Our target is a GH25 family lysozyme from Lactobacillales, with this sequence: GASSNKQANTDTILYGMRRIKQAGYTPMYYSYKPFTLQYVYYQQILAEFPDSLWMAAYPNYNVTPYPNYNVFPSMDGVAIYQFTSTYVAGGLDGNIDLTGITDNGYNGSIKDDDGKVTVKPDTETPAIDQGQQANDTPKNDIKAGFKVKVNFSASTWSTGQVIPQWVKGNSYTVKEVSGTKVLLDGIMSWINRKDVE

Our binder is a nanobody, and it starts out like this: QVQLQESGGGLVQPGGSLRLSCAASGDTSGIFSMGWYRQAPGHQRELVAVKLNEGIARYTESVKGRFTISRDNARKMVYLQMNSLKPEDTAVYYCNAKDLIPGIGFGLIYKYWGQGTQVTVSS

Here is the predicted structure of the unmutated complex.
């Protein structure tokens, strides 16, 4: 379980990941975006284990045989996207490798001048390109008149009030942009731009 | 644990066909991908084909159009149909499965390998 102490949560996760690495496996941080932002210093995880985020974000609970990047959990270092818990009827987790980390772990990886590590896949895939584009898309380009989708990971409006479940996963026209906030036409509520895509 | 058993290797003439099979047993519920790698004498093991799900398959360039990977989830099988075989396809072919094992706040990537099956393309 999580605690309110972000550093304690982070230290516990890092300890587990170090033990996995010591045992000869490739460790991953497994979670979802709202929990991570609230309870974990995930940059500390990425500093030690680059590209180690294995993040879940589902479009709904229907059978979902392919990733839906409209609900992608945009963060630095997402390497595996768990796009569903209902890959088949009755349930099954569906995952897609966005970087090739499942091929070789960190073997053959390259570290650039800024310390960023790029893993070496066995071959290129369209999922790698799509995931990199989803991760790299700056949210600064949201303007009035654009359509945006409220992430399933969104929890509260800019005012702190809880976002109803029926809002999540739906698209709305942006009426106004103010700094890091956008006003969604129709429902007339301000949402943080990190919670829309 | 997952155990992988290959079959279907053998000797075939250039231009011929073979179908490799790989049966998975054990707890296969977490298997993320299944596929085939090959290793010729003096070379590193290389990817041949991998199947993530029904709609996603990857192939190394040298086998595109000639090899087809398929997966029968009900029978826990993966197949490699190899057509238009060439002498350079001669190698030991290994079945591979990748499992994503979640824990509390973290997880790991685990790989399973079969023992290999020899494919020899020769006159």
């Amino acid at each position: 379980g999580a605690s309110s102490n972000k550093q304690a949560n982070t230290d516990t996760i890092l300890y587990g990941m170090r033990r996995i690495k010591q045992a000869g496996y490739t460790p991953m941080y497994y979670s979802y975006k709202p929990f991570t932002l609230q309870y974990v210093y995930y940059q500390q995880i990425l500093a030690e284990f680059p590209d180690s985020l294995w993040m879940a974000a589902y479009p709904n609970y229907n059978v979902t045989p392919y990733p839906n990047y409209n609900v992608f959990p945009s963060m630095d270092g997402v390497a595996i996207y768990q796009f569903t818990s209902t890959y088949v009827a009755g349930g099954l987790d569906g995952n897609i490798d966005l970087t090739g980390i499942t091929d070789n772990g960190y073997n053959g990886s390259i570290k650039d001048d800024d310390g960023k590590v790029t893993v070496k896949p066995d071959t290129e895939t369209p999922a790698i390109d799509q995931g990199q584009q989803a991760n790299d898309t700056p949210k600064n380009d949201i303007k009035a008149g654009f359509k945006v989708k409220v992430n399933f990971s969104a929890s509260t409006w800019s005012t702190g009030q809880v976002i109803p479940q029926w809002v999540k996963g739906n698209s709305y026209t942006v009426k106004e942009v103010s700094g890091t906030k956008v006003l969604l036409d129709g429902i007339m509520s301000w949402i943080n731009r990190k919670d829309v895509e | 644990q997952v155990q992988l058993q290959e079959s279907g290797g053998g000797l075939v003439q250039p231009g011929g066909s073979l179908r490799l099979s790989c049966a998975a047993s054990g707890d296969t519920s977490g298997i993320f991908s299944m596929g085939w790698y090959r290793q010729a004498p003096g070379h590193q093991r290389e990817l041949v084909a991998v199947k993530l799900n029904e709609g996603i398959a990857r192939y190394t360039e040298s086998v595109k159009g000639r090899f087809t990977i398929s997966r029968d989830n009900a029978r826990k099988m993966v197949y490699l149909q190899m057509n238009s075989l060439k002498p350079e396809d001669t190698a030991v072919y290994y079945c591979n499965a990748k499992d994503l094992i979640p824990g509390i706040g973290f997880g790991l990537i685990y790989k399973y390998w079969g023992q290999g099956t020899q494919v020899t393309v020769s006159s």

Residues are numbered sequentially along each chain, not by an antibody scheme. Every structure and outcome here comes from a structural model, so the effects are plausible but unmeasured.

Let's begin at the site. The nanobody's third binding loop, CDR3, runs alongside a target strand, making backbone hydrogen bonds to target Thr26, Met28 and Tyr30. Its side chains cover hydrophobic surface around target Ile20 and Trp54, and its Lys98 pairs with target Asp103. CDR1, CDR2 and the framework supply the surrounding contacts. Each variant is built on the best design so far, the incumbent, and judged against it.

## Variant 1: G105E

We start in CDR3 with G105E, and it underperforms in silico. Binder Gly105 makes a backbone hydrogen bond to target Tyr30. Glutamate keeps that bond and adds contact with target Ile13. Placing a charge against a hydrophobic side chain may cost more than the contact earns, and the starting design stays.

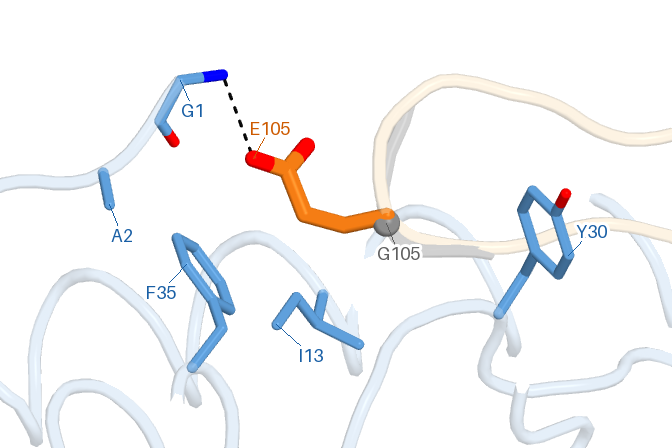
G105E, with the old residue in gray, the new one in orange, and target residues including Ile13, Tyr30 and Phe35 in blue. Each close-up shows one of several predicted models, with close polar atoms joined by dashes; the discussion ignores those that don't recur across predictions.

## Variant 2: I109T

Further along CDR3, I109T ranks better and becomes the incumbent. Threonine keeps the backbone bond to target Thr26 and the packing against target Met28 and Thr102, giving up target Ile101. Nearby, binder Lys111 gains a hydrogen bond to target Asn104 and a salt bridge to target Asp122, which binder Leu47 no longer touches. Perhaps the smaller side chain lets this end of the loop settle better.

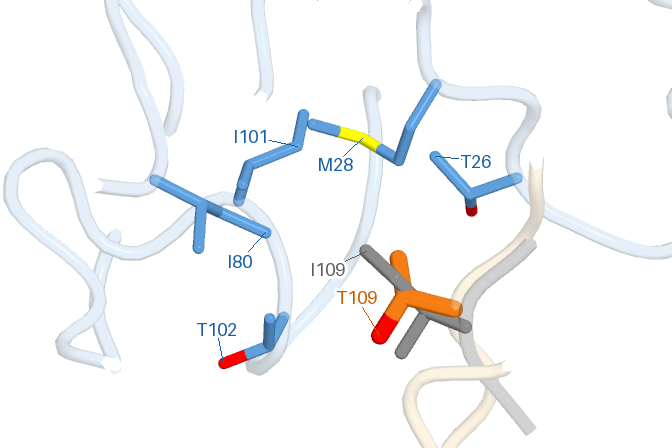
I109T among target Thr26, Met28, Ile101 and Thr102.

## Variant 3: L100I and F106L

Pairing L100I with F106L in CDR3 gives a predicted loss. Isoleucine still meets target Trp54 and Asn95 but loses target Ile80. Leucine keeps the phenylalanine's contacts on the target helix at Gly16, Met17 and Ile20, and adds Ile13. Even conservative swaps change shape, though we cannot say which one costs us here.

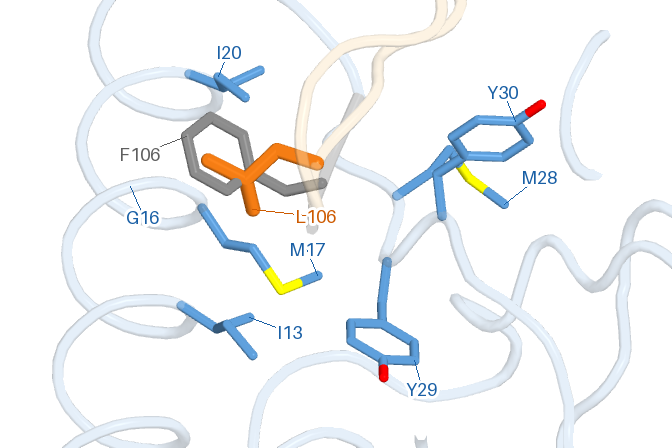
F106L beside target Ile13, Gly16, Met17 and Ile20.

## Variant 4: I56Y

In CDR2, I56Y leaves the ranking about the same. Isoleucine rests against target Tyr66, whereas tyrosine rests against target Pro126. That looks like an even trade between loop contacts, and the incumbent keeps its isoleucine.

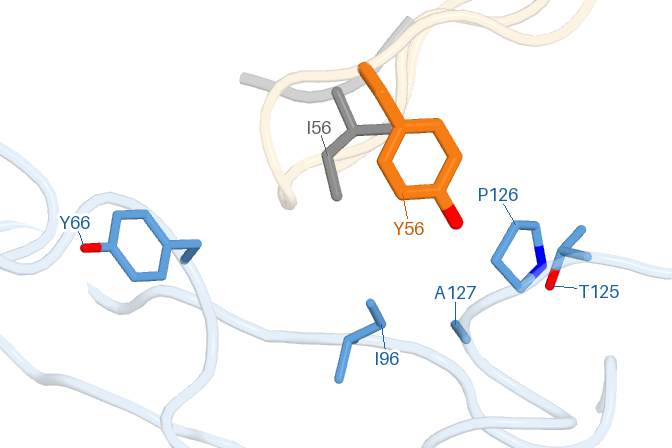
I56Y with target Tyr66, Ile96 and Pro126.

## Variant 5: F32K and K98L

With F32K in CDR1 and K98L in CDR3, predicted affinity is far lower. Binder Phe32 leans on target Thr102, but its lysine replacement finds no lasting partner. Leucine at 98 still touches target Thr102 but cannot form the salt bridge to target Asp103. The nanobody shifts, losing contact with target Ile80 and a hydrogen bond to target Asp122. The missing salt bridge is a plausible cause, although neither substitution is tested alone.

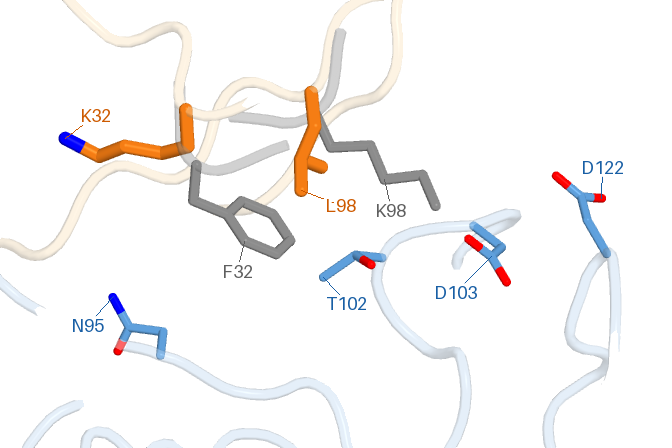
K98L and F32K near target Asn95, Thr102, Asp103 and Asp122.

## Variant 6: L100V and I101L

The CDR3 neighbours L100V and I101L together rank far worse. In the incumbent, Leu100 reaches target Trp54, Ile80 and Asn95, while binder Ile101 only grazes that tryptophan. The variant cannot be placed reliably on the target, so we have no new contacts to read. Valine may simply be too short.

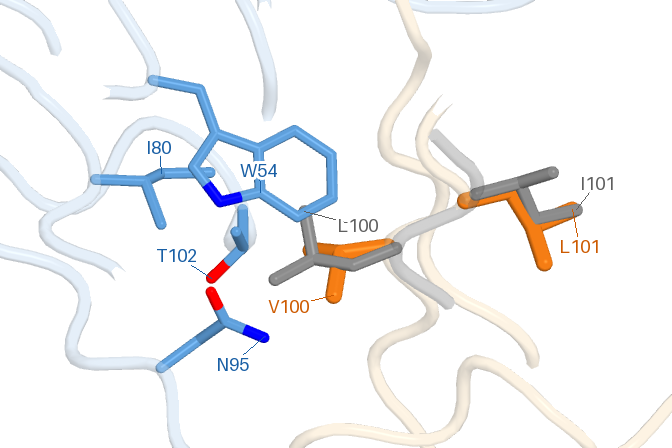
L100V and I101L with target Trp54, Ile80 and Asn95.

## Variant 7: L100R, G105Q and F106G

Combining L100R, G105Q and F106G in CDR3 brings a large predicted loss, with no trustworthy binding arrangement. From the old contacts, we can infer trouble: arginine brings charge to the spot facing target Trp54 and Ile80, and glycine removes the ring covering target Met17 and Ile20. Glutamine, replacing the glycine bonded to target Tyr30, may contribute too.

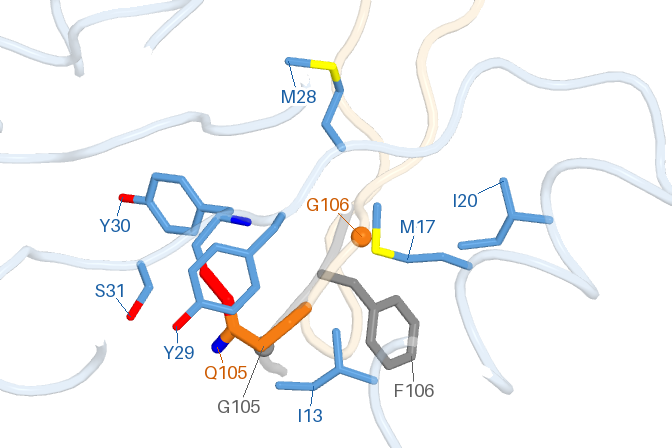
F106G and G105Q with target Ile13, Met17, Ile20 and Tyr30.

## Variant 8: G55V and T109I

Next come G55V in CDR2 and the CDR3 reversion T109I, and the pair ranks worse. Valine exchanges glycine's faint contact with target Tyr87 for packing against target Tyr66. Isoleucine regains target Ile101, but binder Lys111 loses its links to target Asn104 and Asp122. This mirrors variant 2, which points to the reversion without clearing the valine.

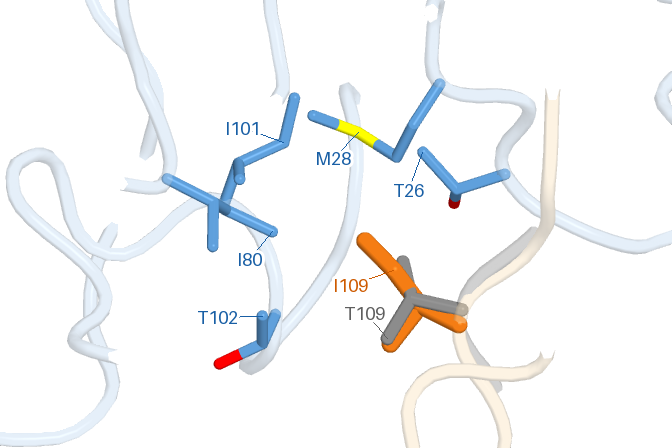
T109I among target Thr26, Met28, Ile101 and Thr102.

## Variant 9: N53M and D99S

Together, N53M in CDR2 and D99S in CDR3 are predicted to boost binding, and both carry forward. Asparagine only brushes target Leu92 and Asp93. Methionine lies against target Tyr87 and Gly94, and its backbone hydrogen-bonds to that tyrosine. Binder Glu54 and Arg58 also gain packing, though binder Lys111 loses its salt bridge. Binder position 99 has no stable contact before or after, so methionine is the more visible explanation, but serine could help indirectly.

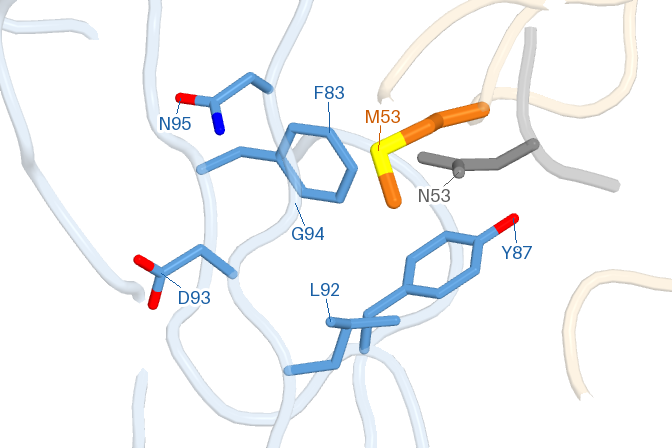
N53M near target Phe83, Tyr87 and Gly94, with the old binder laid onto the new pose.

## Variant 10: F32R

Back in CDR1, F32R makes no appreciable difference in silico and is not kept. Arginine preserves the contact with target Thr102, adds a hydrogen bond to it and reaches target Asp97. Elsewhere contacts come and go: binder Lys98 gains a salt bridge to target Asp122, while binder Thr109 loses target Met28. A positive charge at 32 therefore seems tolerable.

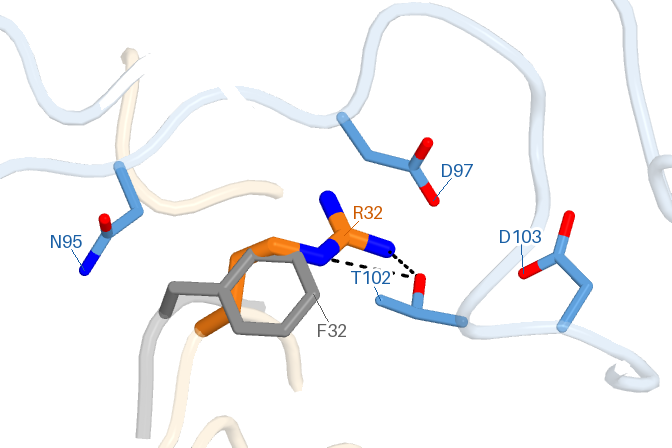
F32R beside target Asn95, Asp97 and Thr102.

## Variant 11: I56F and G103P

The variant carrying I56F in CDR2 and G103P in CDR3 underperforms badly in silico. Phenylalanine loses the contact that isoleucine now makes with target Pro126. Proline presses on target Tyr30, which glycine hardly touches, but binder Pro102 and Gly105 lose their hold on that tyrosine, and binder Phe106 loses target Met17. The rigid proline may be distorting the loop, though it is not tested separately.

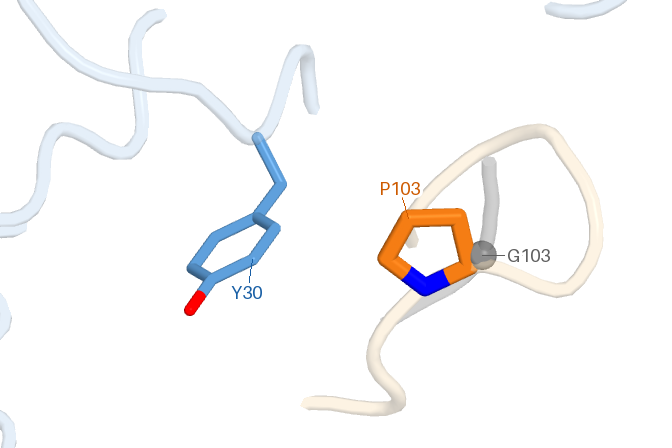
G103P next to target Tyr30.

## Variant 12: F32K and K98Y

F32K returns in CDR1, now with K98Y in CDR3, and the result ranks far worse. No dependable pose emerges. Both original residues touch target Thr102, and tyrosine cannot replace the lysine's salt bridge to target Asp103. Since arginine is tolerated at 32, suspicion falls more heavily on position 98.

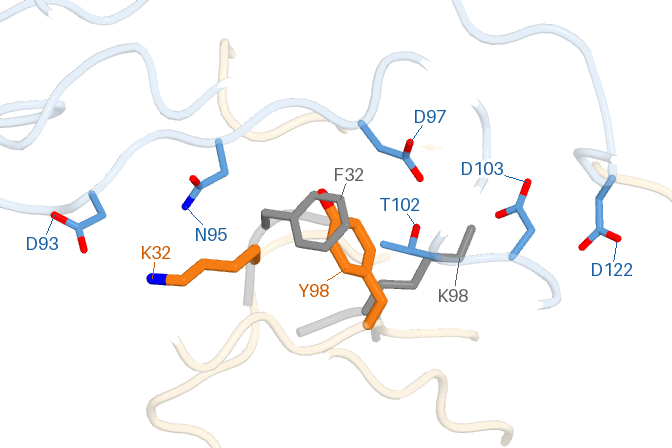
K98Y and F32K with target Asp97, Thr102 and Asp103.

## Variant 13: G107S and K111N

In CDR3, G107S plus K111N is predicted to diminish binding sharply. Serine keeps the backbone bond to target Met28 and adds packing there and on target Trp54, while binder Phe106 slips off target Met17. Asparagine bonds to the backbone of target Thr102, replacing lysine's bonds to target Asp103 and Asn104. Crowding at 107, the loss of the lysine, or both could be responsible.

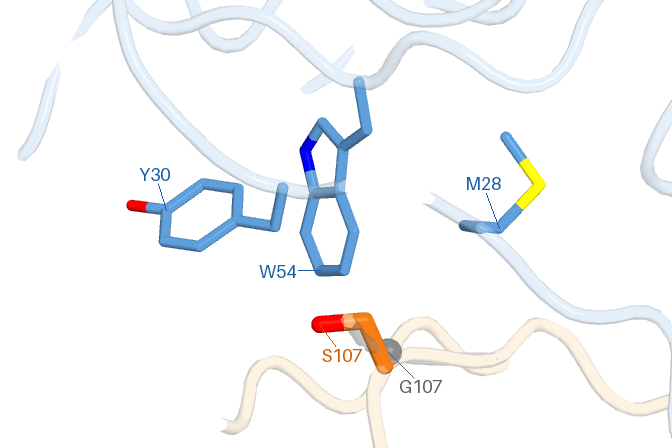
G107S among target Met28, Tyr30 and Trp54.

## Variant 14: S29D, G107N and T109I

With S29D in CDR1 and G107N and T109I in CDR3, we see a large predicted loss. The pose is too uncertain for contacts to explain it. In the incumbent, Ser29 merely skims target Leu92, while Gly107 bonds to the backbone of target Met28. Isoleucine at 109 has already fared worse than threonine, and a side chain at 107 may compound that.

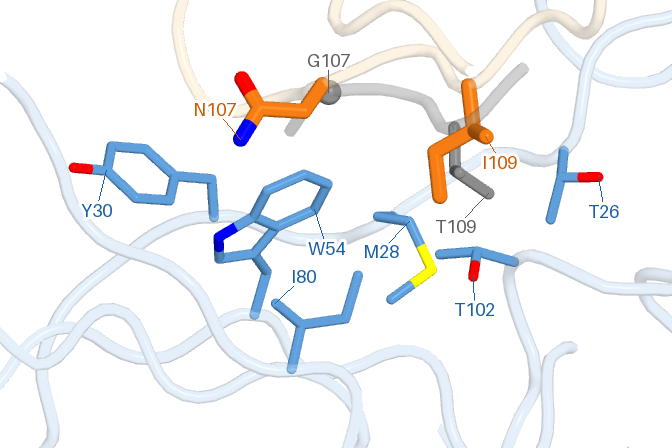
T109I and G107N with target Thr26, Met28, Tyr30 and Trp54.

## Variant 15: F106M and T109N

For F106M with T109N, both in CDR3, predicted affinity is lower. On the target helix, methionine picks up Ile13 but drops Met17. Asparagine retains the backbone bond to target Thr26 but loses target Met28, perhaps for want of threonine's methyl group. Binder Lys111 also loses its bond to target Asn104. Either substitution could account for the decline.

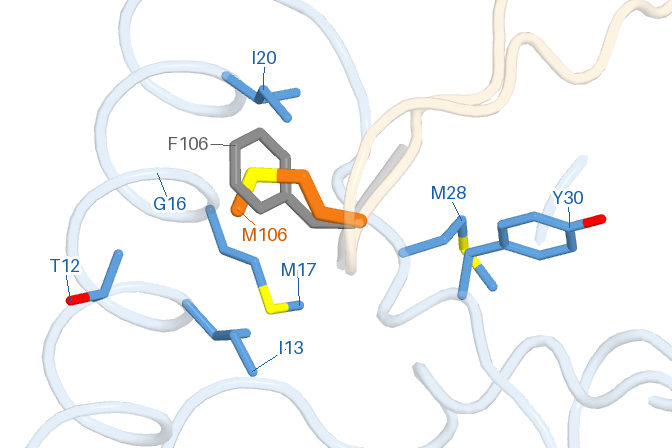
F106M beside target Ile13, Gly16, Met17 and Ile20.

## Variant 16: K98S, L108W and Y110I

The CDR3 combination of K98S, L108W and Y110I ranks far worse. The new residues at 108 and 110 keep their predecessors' partners, target Tyr25 for both and target Ile20 for 108. Serine, however, loses the salt bridge to target Asp103, and the nanobody shifts, shedding packing on target Thr26, Gly94 and Asp122. We again suspect position 98, although tryptophan's bulk could also matter.

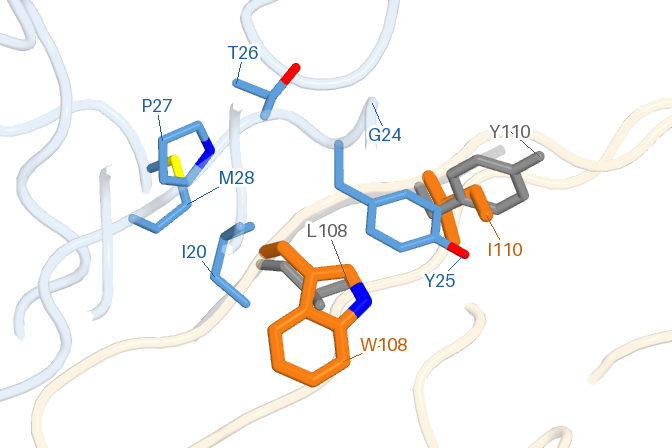
L108W and Y110I near target Ile20, Tyr25 and Thr26.

## Variant 17: E54G and K98R

E54G in CDR2 with K98R in CDR3 underperforms in silico. Glycine gives up glutamate's packing on target Ile96 for glancing contacts, including target Tyr66 and Tyr87. Arginine keeps the salt bridge to target Asp103 and adds another to target Asp122. These contacts do not reveal which substitution is at fault.

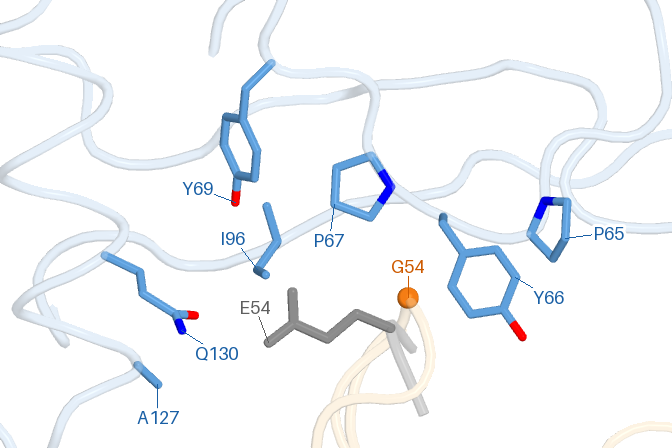
E54G with target Pro65, Tyr66, Pro67 and Ile96.

## Variant 18: F32L, E54G and L108H

F32L, E54G and L108H, one in each CDR, deliver a large predicted gain and a new incumbent. Leucine at 32 keeps target Thr102 and adds target Asn95 and Asp97. Glycine at 54 leaves target Ile96 and takes over binder Met53's backbone hydrogen bond to target Tyr87. Histidine, like the leucine before it, sits against target Ile20 and Tyr25. Binder Arg58 gains target Thr123, while binder Pro102 releases target Tyr30 and Trp54. CDR1 and CDR2 may now fit more closely, but no single substitution can claim the credit, and E54G also appears in a losing pair.

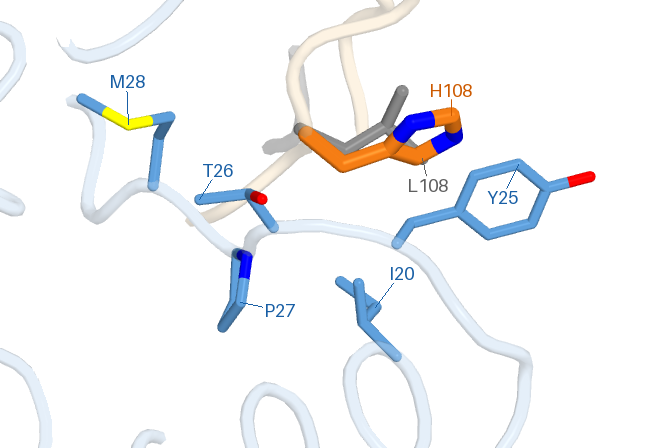
L108H beside target Ile20, Tyr25 and Pro27.

## The overall best design

Variant 18 is the best overall and ranks far better than the start. It carries F32L, N53M, E54G, D99S, L108H and I109T, and reads: QVQLQESGGGLVQPGGSLRLSCAASGDTSGILSMGWYRQAPGHQRELVAVKLMGGIARYTESVKGRFTISRDNARKMVYLQMNSLKPEDTAVYYCNAKSLIPGIGFGHTYKYWGQGTQVTVSS

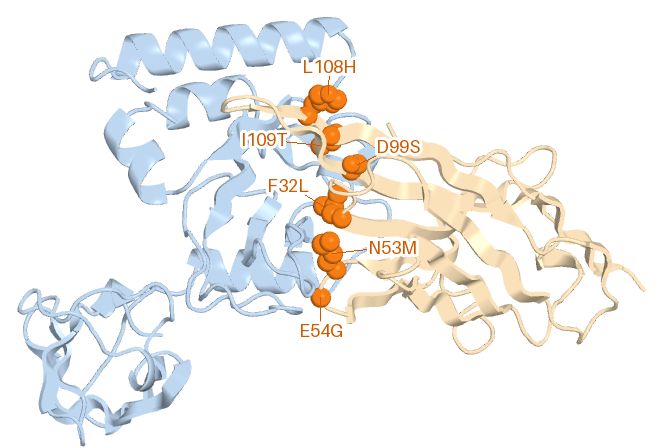
The whole final complex, with the target in pale blue, the binder in pale orange and side chains that differ from the start as orange spheres.

So what does this target want? The predictions favor a CDR3 whose positions 105, 107 and 109 pair backbone to backbone with target Tyr30, Met28 and Thr26. They prefer glycine at binder positions 103, 105 and 107, and threonine at 109. Around that pairing, they favor well-fitted hydrophobic side chains, with binder Leu100 against target Trp54 and Ile80, and binder Phe106 on the helix. Binder His108 and Tyr110 cover target Tyr25, while binder Lys98 and Lys111 hold target Asp103.

Outside CDR3, the favored combination is leucine at 32, methionine at 53 against target Phe83 and Tyr87, and glycine at 54. Binder Tyr37, Leu47, Ile56 and Arg58 support it along the target stretch from Asp122 to Pro126.

The predictions discourage removing the positive charge at binder 98 or 111, shortening or charging Leu100, replacing the ring of Phe106, and adding bulk or rigidity at those CDR3 glycines. Most of these lessons come from substitutions made together, so they are firmer for the combinations than for any single position.